# Mutating a minibinder against Klebsiella LprI

The target was the lysozyme inhibitor LprI N-terminal domain-containing protein from Klebsiella, or possibly one domain of it.

Target sequence: MDGFCITNTVINFINDKIKIVDRGGMKYLILIASMMVAVPAMADSMDHETKAQAYVSCAFYGDMSVLGKKPDTYDIPSSEVDIFRKAALKEWRLNNKANNVSYNVDEEIINYAEYVASQEAQLWEKQGMNNDKINDFSRKYYHEMNCPLLLQTL

Starting binder: MRRKKKSLSPSEFRLLYRDVKEYALKGFYEEDIDDVLDELIEIVINIDDEKEILRKAIKVIRKYVKEDDDGIVLELLVFMVPKVMYYVF

Structure prediction before any mutation:
Amino acid sequence: MDGFCITNTVINFINDKIKIVDRGGMKYLILIASMMVAVPAMADSMDHETKAQAYVSCAFYGDMSVLGKKPDTYDIPSSEVDIFRKAALKEWRLNNKANNVSYNVDEEIINYAEYVASQEAQLWEKQGMNNDKINDFSRKYYHEMNCPLLLQTL
Amino acid sequence: MRRKKKSLSPSEFRLLYRDVKEYALKGFYEEDIDDVLDELIEIVINIDDEKEILRKAIKVIRKYVKEDDDGIVLELLVFMVPKVMYYVF
């Protein structure tokens, strides 16, 4: 089972566009335009809960890809991880608003931290809790769920 | 399955410190980072309940932050507690 529904949805959407417009020599121009449009359009159609999950996942995998490494050797910049972290909080808050959920300040902090920890624990278990491979697996999953492409919509 | 919690060796502490330093400097004075980590490690080692860990961790962060801003406290909490947990387990 693919645990990254957003990544598959984006890929399927792009593939559908390619199939529809593959008529002679125009396919490269339409493919480029479709890729530039498809990712933003798909991101706009996702609900706040799905966005929050995707952004937490991208932040986690980006962060774990460099865990224990020196900052000047990071493959995925900390600035990209920070963008996902801020986007995740924003979408989590929007989801709460859409569901009439309100917290005082300290309760918001606790509940968001619990939400992130729960999401990260699920992702951690998927990697088999193997510290020796966490950098490589995290870098792989960051790319497989198209986090670089998703980042462009933020 | 529950994993055993452990105290950090000096080399593990140096790795944890390196992992958090750049981000921690956004909210803490450099000279306080060791103390923040020591207190967070103690909380995570000695408490099983996640909400209790988070409540105590918020108090530690608020004690050391240069400015007691709720946004900064949230960002530091979400960043640092998972890093400490990674090294404790």

All structures and binding effects described here were computed with a model, and none was measured.

## Binder helices 3 and 4, opposite target E114, R85 and K86

The first variant carried L54→N in helix 3 of the binder, where the leucine had rested against target A113 and E114. Predicted affinity stayed about level with the starting design, which remained the current lead. The asparagine only grazed the same residues, so close hydrophobic packing at this spot apparently contributed little.

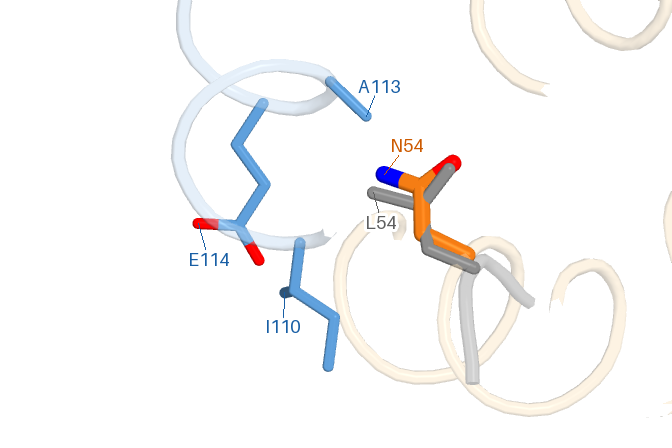
Binder L54→N beside target I110, A113 and E114, with the old side chain in gray, the new one in orange and target residues in blue. Throughout, dashed lines are the polar contacts of just the one model drawn; some don't hold up in repeat predictions, and the text doesn't count them.

The next variant combined E75→W and P82→K in binder helix 4. E75 had formed a salt bridge with target K86, while P82 had only brushed target E120. The modelled interaction got much weaker. The tryptophan lay against target R85, the lysine still hardly reached E120, and the binder shifted on the target. Helix 3 picked up contacts, but binder R18 and D19 lost their hydrogen bonds to the backbone of target G68, and binder D70 left target V105. Trading a complementary charge for a bulky ring may have caused the shift, although the proline replacement could also have been responsible.

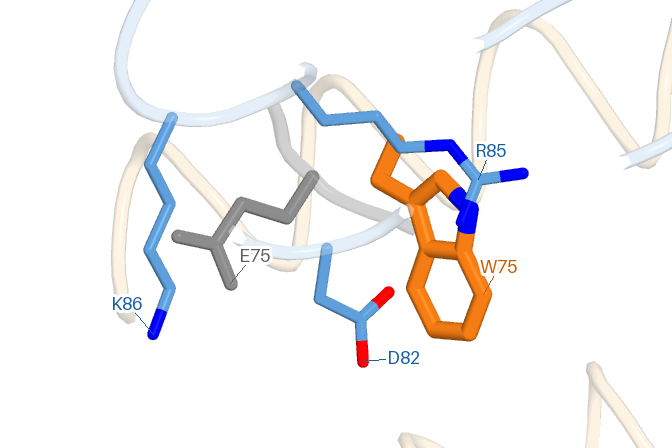
Binder E75→W with target D82, R85 and K86.

L54→P was then paired with F79→S, replacing the binder leucine next to target A113 and E114 and the helix 4 phenylalanine that leaned on target R85. Predicted affinity was essentially unchanged, and neither mutation was kept. The proline retained the leucine's contacts, while the serine made only glancing contact with target D63 and R85. Nearby, the salt bridge from binder E75 to target K86 disappeared along with some packing, but binder E22 gained a hydrogen bond to target S78 and binder R55 a salt bridge to target E114. The gains may have offset the losses.

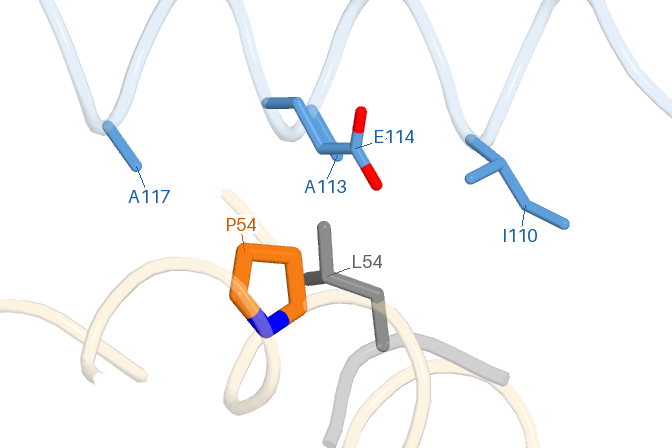
Binder L54→P with target I110, A113, E114 and A117.

E50→D shortened an acidic side chain in binder helix 3 that had sat near another negative charge, target E114. Predicted affinity fell. The aspartate had no lasting contact with the target, and the salt bridge between binder E75 and target K86 was lost. Separating like charges would normally help, so the local chemistry did not explain this result.

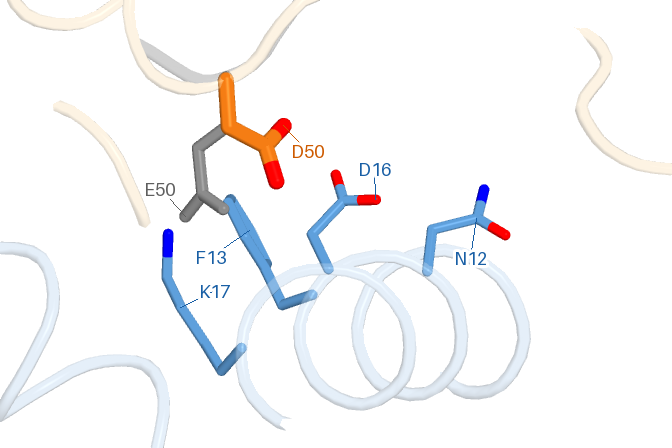
Binder E50→D, with the old binder superimposed on the new pose and target N12, F13, D16 and K17 drawn.

K83→E reversed a charge in binder helix 4. The lysine had formed a salt bridge with target D63 and packed against M64 and L67, while lying close to the positive R85. The modelled interaction became weaker. The binder adopted a different pose, in which the glutamate found no stable partner. The pairing with target D63 probably helped position the binder, and an acid could not supply it.

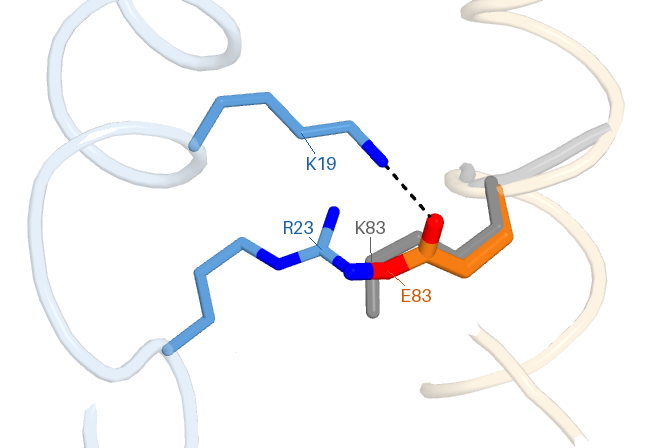
Binder K83→E, with the old binder overlaid on the new pose and target K19 and R23 drawn.

## The binder's N-terminal loop and the edge near target R93

R3→Y changed a residue in the binder's N-terminal loop that had made no consistent contact with the target. The mutation was expected to reduce affinity. The tyrosine did not engage the target either, so the contacts offered no explanation.

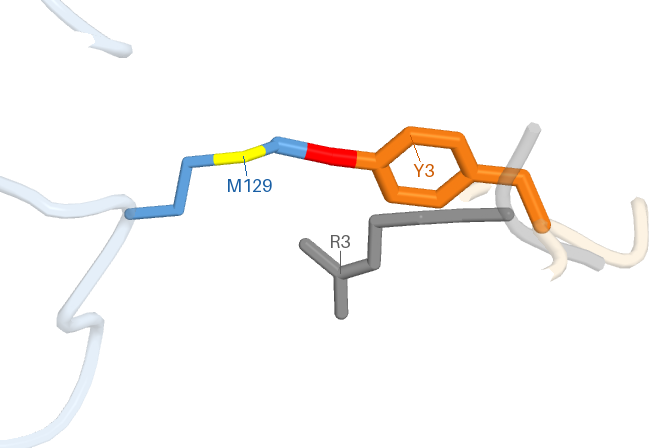
Binder R3→Y with target M129.

Another variant joined D34→E in binder helix 2 with G71→D in helix 4. Neither original residue had been in steady contact with the target. Predicted affinity rose, and this variant became the current lead, carrying both mutations forward. Binder E34 stayed out of the interface, while D71 formed a salt bridge with target R93, and binder K51 stopped packing against target E114. The new charge pair was the likeliest source of the gain, since glycine had no side chain to offer the arginine, but the mutations were not tested separately.

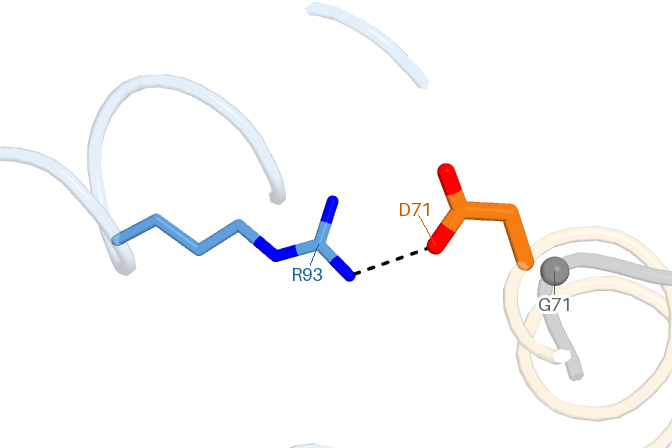
Binder G71→D with target R93.

## The patch around target L67, G68 and W124

Y23→A and Y86→F were made together on the new lead. Binder Y23, in helix 1, had skimmed target D82 and R85, and Y86, in helix 4, had nestled against target L67, W124 and N131. The modelled interaction weakened. The alanine had no steady contact, whereas the phenylalanine kept the packing partners of the tyrosine it replaced. The cost could have come from losing the ring at position 23 or the hydroxyl at position 86, and the contacts did not settle which.

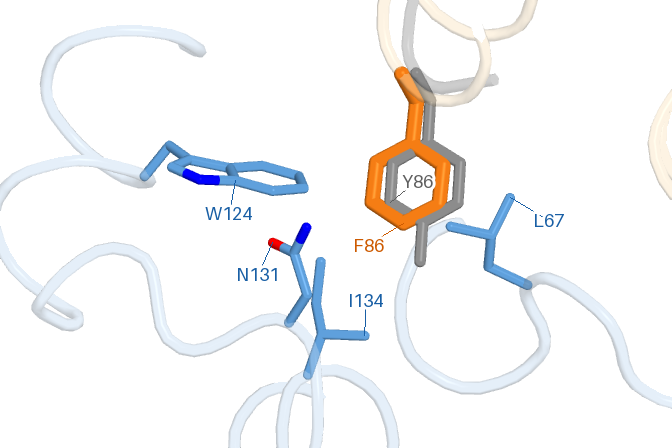
Binder Y86→F with target L67, W124, N131 and I134.

Y86→K, made alone, put a flexible, charged side chain where the binder's ring had met target L67, W124 and N131. Predicted affinity dropped below that of the current lead. The lysine kept only a faint contact with W124, and binder L77 lost its packing against target A113. This largely hydrophobic patch probably preferred the broad face of an aromatic ring to a narrow chain ending in a charge.

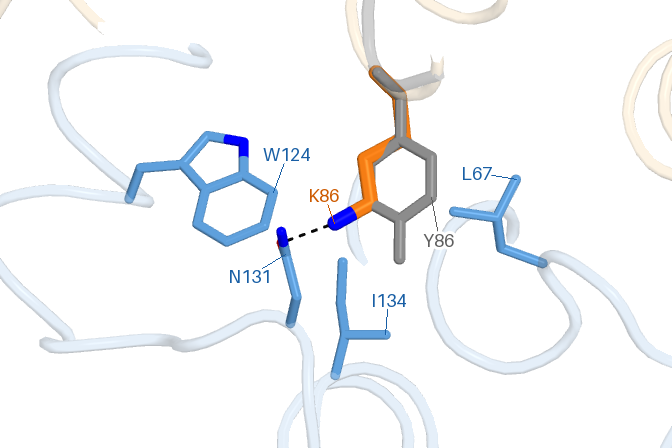
Binder Y86→K with target L67, W124, N131 and I134.

R18→L came with Y87→F. In binder helix 1, R18 had hydrogen bonded to the backbone of target G68 and lain against K70, while Y87 in helix 4 had just reached G68. The pair was expected to reduce affinity. The leucine lost the arginine's hold on the target loop, and the phenylalanine only brushed target L67. A leucine side chain cannot donate a hydrogen bond, which made position 18 the more plausible cause, though an effect from position 87 could not be excluded.

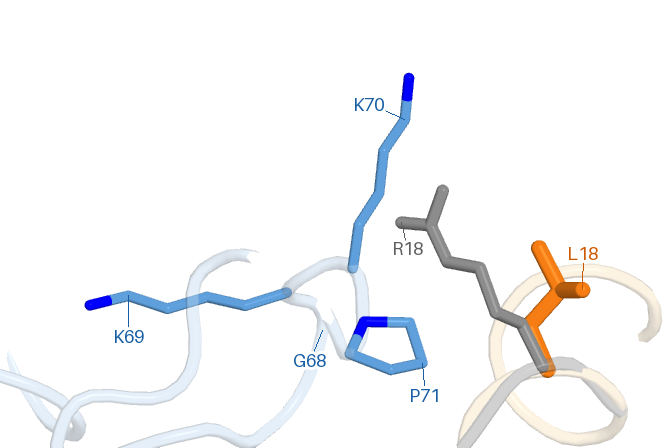
Binder R18→L with target G68, K69, K70 and P71.

## The target helix around I109 and the charges near R85

I58→L altered the branching of a binder helix 3 residue that had packed against target I109 and I110. The modelled interaction got stronger, and the mutation joined D34→E and G71→D in the current lead. The leucine stayed against both isoleucines and also reached target D106. With its branch point farther from the backbone, it probably fitted this surface better, and leucine's greater preference for helices may have helped too.

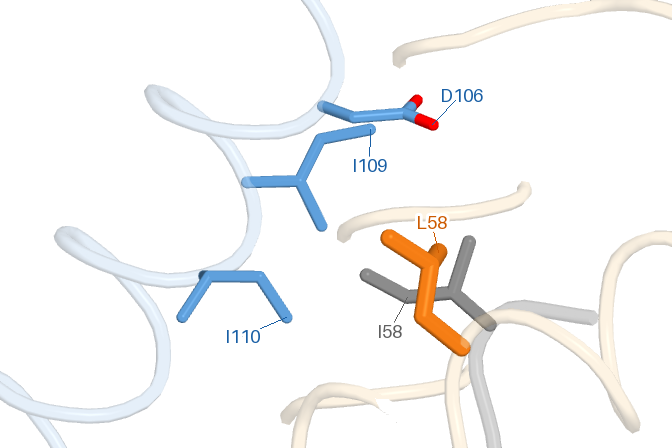
Binder I58→L with target D106, I109 and I110.

K83→D returned to the binder lysine that, in the current lead, paired with target D63, touched L67 and sat near R85. Predicted affinity declined. The aspartate lay close to target D63, replacing an attraction with a likely repulsion, and a new hydrogen bond from binder E22 to target S78 evidently did not compensate. Both acids tried here had now weakened the modelled interaction, suggesting that complementing target D63 mattered more than avoiding the like charge of R85.

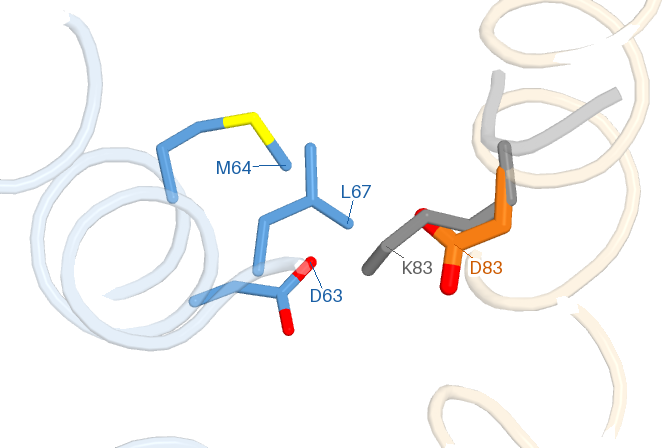
Binder K83→D with target D63, M64 and L67.

K51→G and L74→Y changed binder helices 3 and 4 at once. In the current lead, K51 lay against target I110 and formed a salt bridge with E114, while L74 sat among target L89, I109 and Y112. Predicted affinity fell sharply. The glycine scarcely touched E114, and binder Y86 lost contact with target W124. Yet the new tyrosine kept the leucine's partners and added packing and hydrogen bonds with target R93 and E108. Glycine removed a salt bridge and may have loosened helix 3, or the larger ring may have disturbed the seating of helix 4. Either way, extra contacts at one position did not guarantee a better prediction overall.

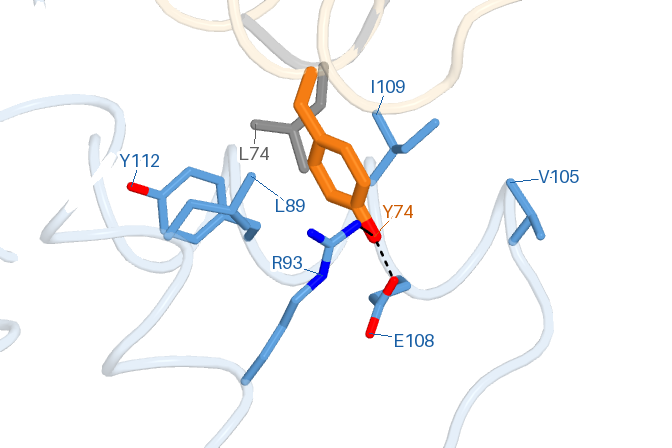
Binder L74→Y, with the old binder superimposed on the new pose, among target L89, R93, V105, E108, I109 and Y112.

V73→L enlarged a binder helix 4 residue that had been in marginal contact with target I109. The modelled interaction got weaker. The leucine did pack against I109, but binder L58 lost its contact with target D106. The added bulk may have crowded the place where helices 3 and 4 both met the target.

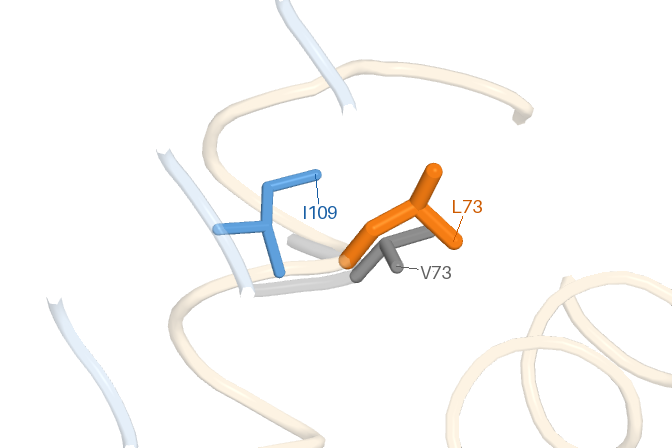
Binder V73→L with target I109.

## The acidic target residues D82 and D106

Y23→E placed an acid in binder helix 1, where the tyrosine had lightly touched target D82 and R85. Predicted affinity hardly moved, and the current lead was retained. The glutamate sat near the like charge of D82 without an evident penalty, perhaps because solvent or the neighbouring target R85 softened the repulsion. The ring at position 23 therefore seemed dispensable, at least when glutamate replaced it.

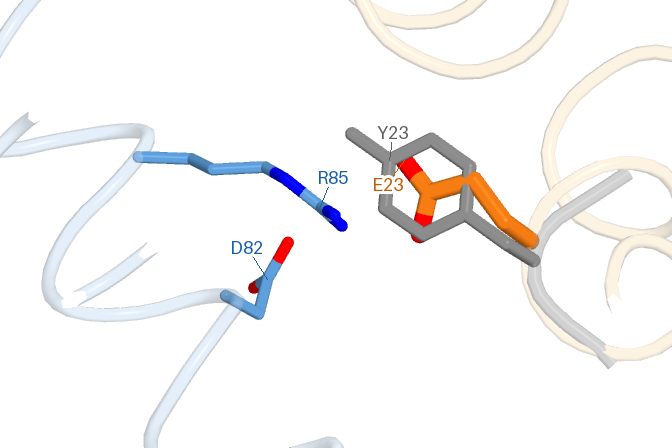
Binder Y23→E, with the old binder overlaid on the new pose, beside target D82 and R85.

R62→L replaced the binder helix 3 arginine that had formed a salt bridge with target D106. This single mutation was expected to reduce affinity greatly. The leucine made no lasting contact, binder L58 also came away from D106, and binder E75 ended up near the like charge of target D82. The arginine probably anchored this end of helix 3, a job for which leucine had neither the charge nor the reach.

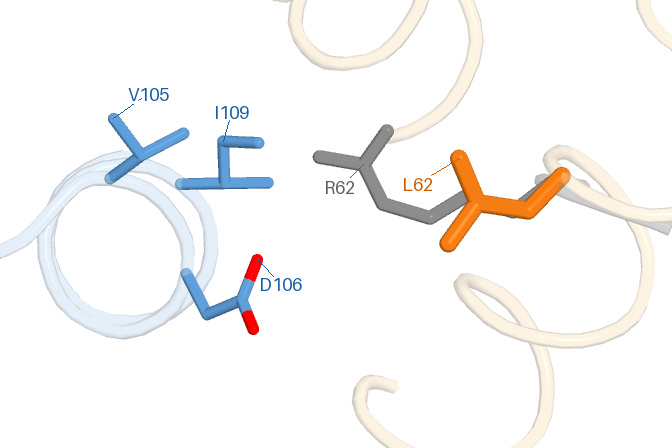
Binder R62→L with target V105, D106 and I109.

## The whole interface

The best design overall carried D34→E, G71→D and I58→L. Its modelled interaction was far stronger than that of the starting binder, and its interface was predicted with confidence.

Final binder: MRRKKKSLSPSEFRLLYRDVKEYALKGFYEEDIEDVLDELIEIVINIDDEKEILRKALKVIRKYVKEDDDDIVLELLVFMVPKVMYYVF

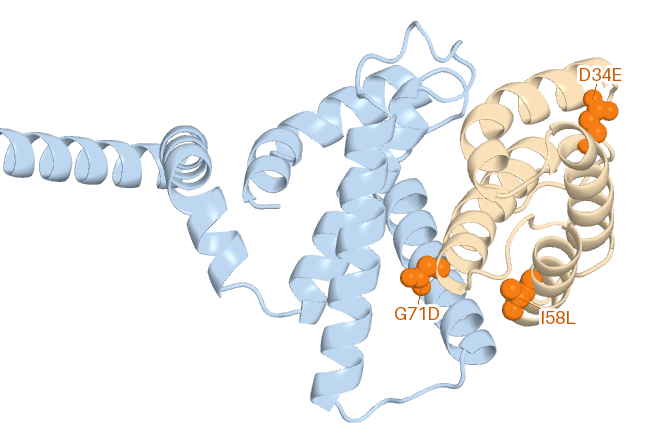
The whole final complex, with the target in pale blue, the binder in pale orange and the side chains from D34→E, G71→D and I58→L as orange spheres.

The predictions favored a closely fitted hydrophobic centre against the target helix bearing I109, I110, Y112 and A113. Leucine did better than isoleucine at binder position 58, and binder L74, L77 and V78 supplied neighbouring packing, though none of these three was tested alone. Farther along helix 4, the preferred design kept a tyrosine at position 86 against target L67, W124 and N131.

Around that centre, the predictions favored complementary charges, most clearly arginine at binder position 62 for target D106 and lysine at 83 for target D63. Variants with paired mutations also pointed to aspartate at 71 for target R93, glutamate at 75 for target K86, and arginine at 18 for the backbone of target G68. Binder positions 54 and 79 appeared more tolerant, and position 23 accepted glutamate.

The changes to avoid, by the same predictions, were an acid at binder position 83, lysine at 86, and leucine at 62 or 73, as well as E50→D and R3→Y for less clear reasons. Large aromatics at 74 or 75 also deserved caution, since each appeared in a double mutant whose predicted affinity fell steeply.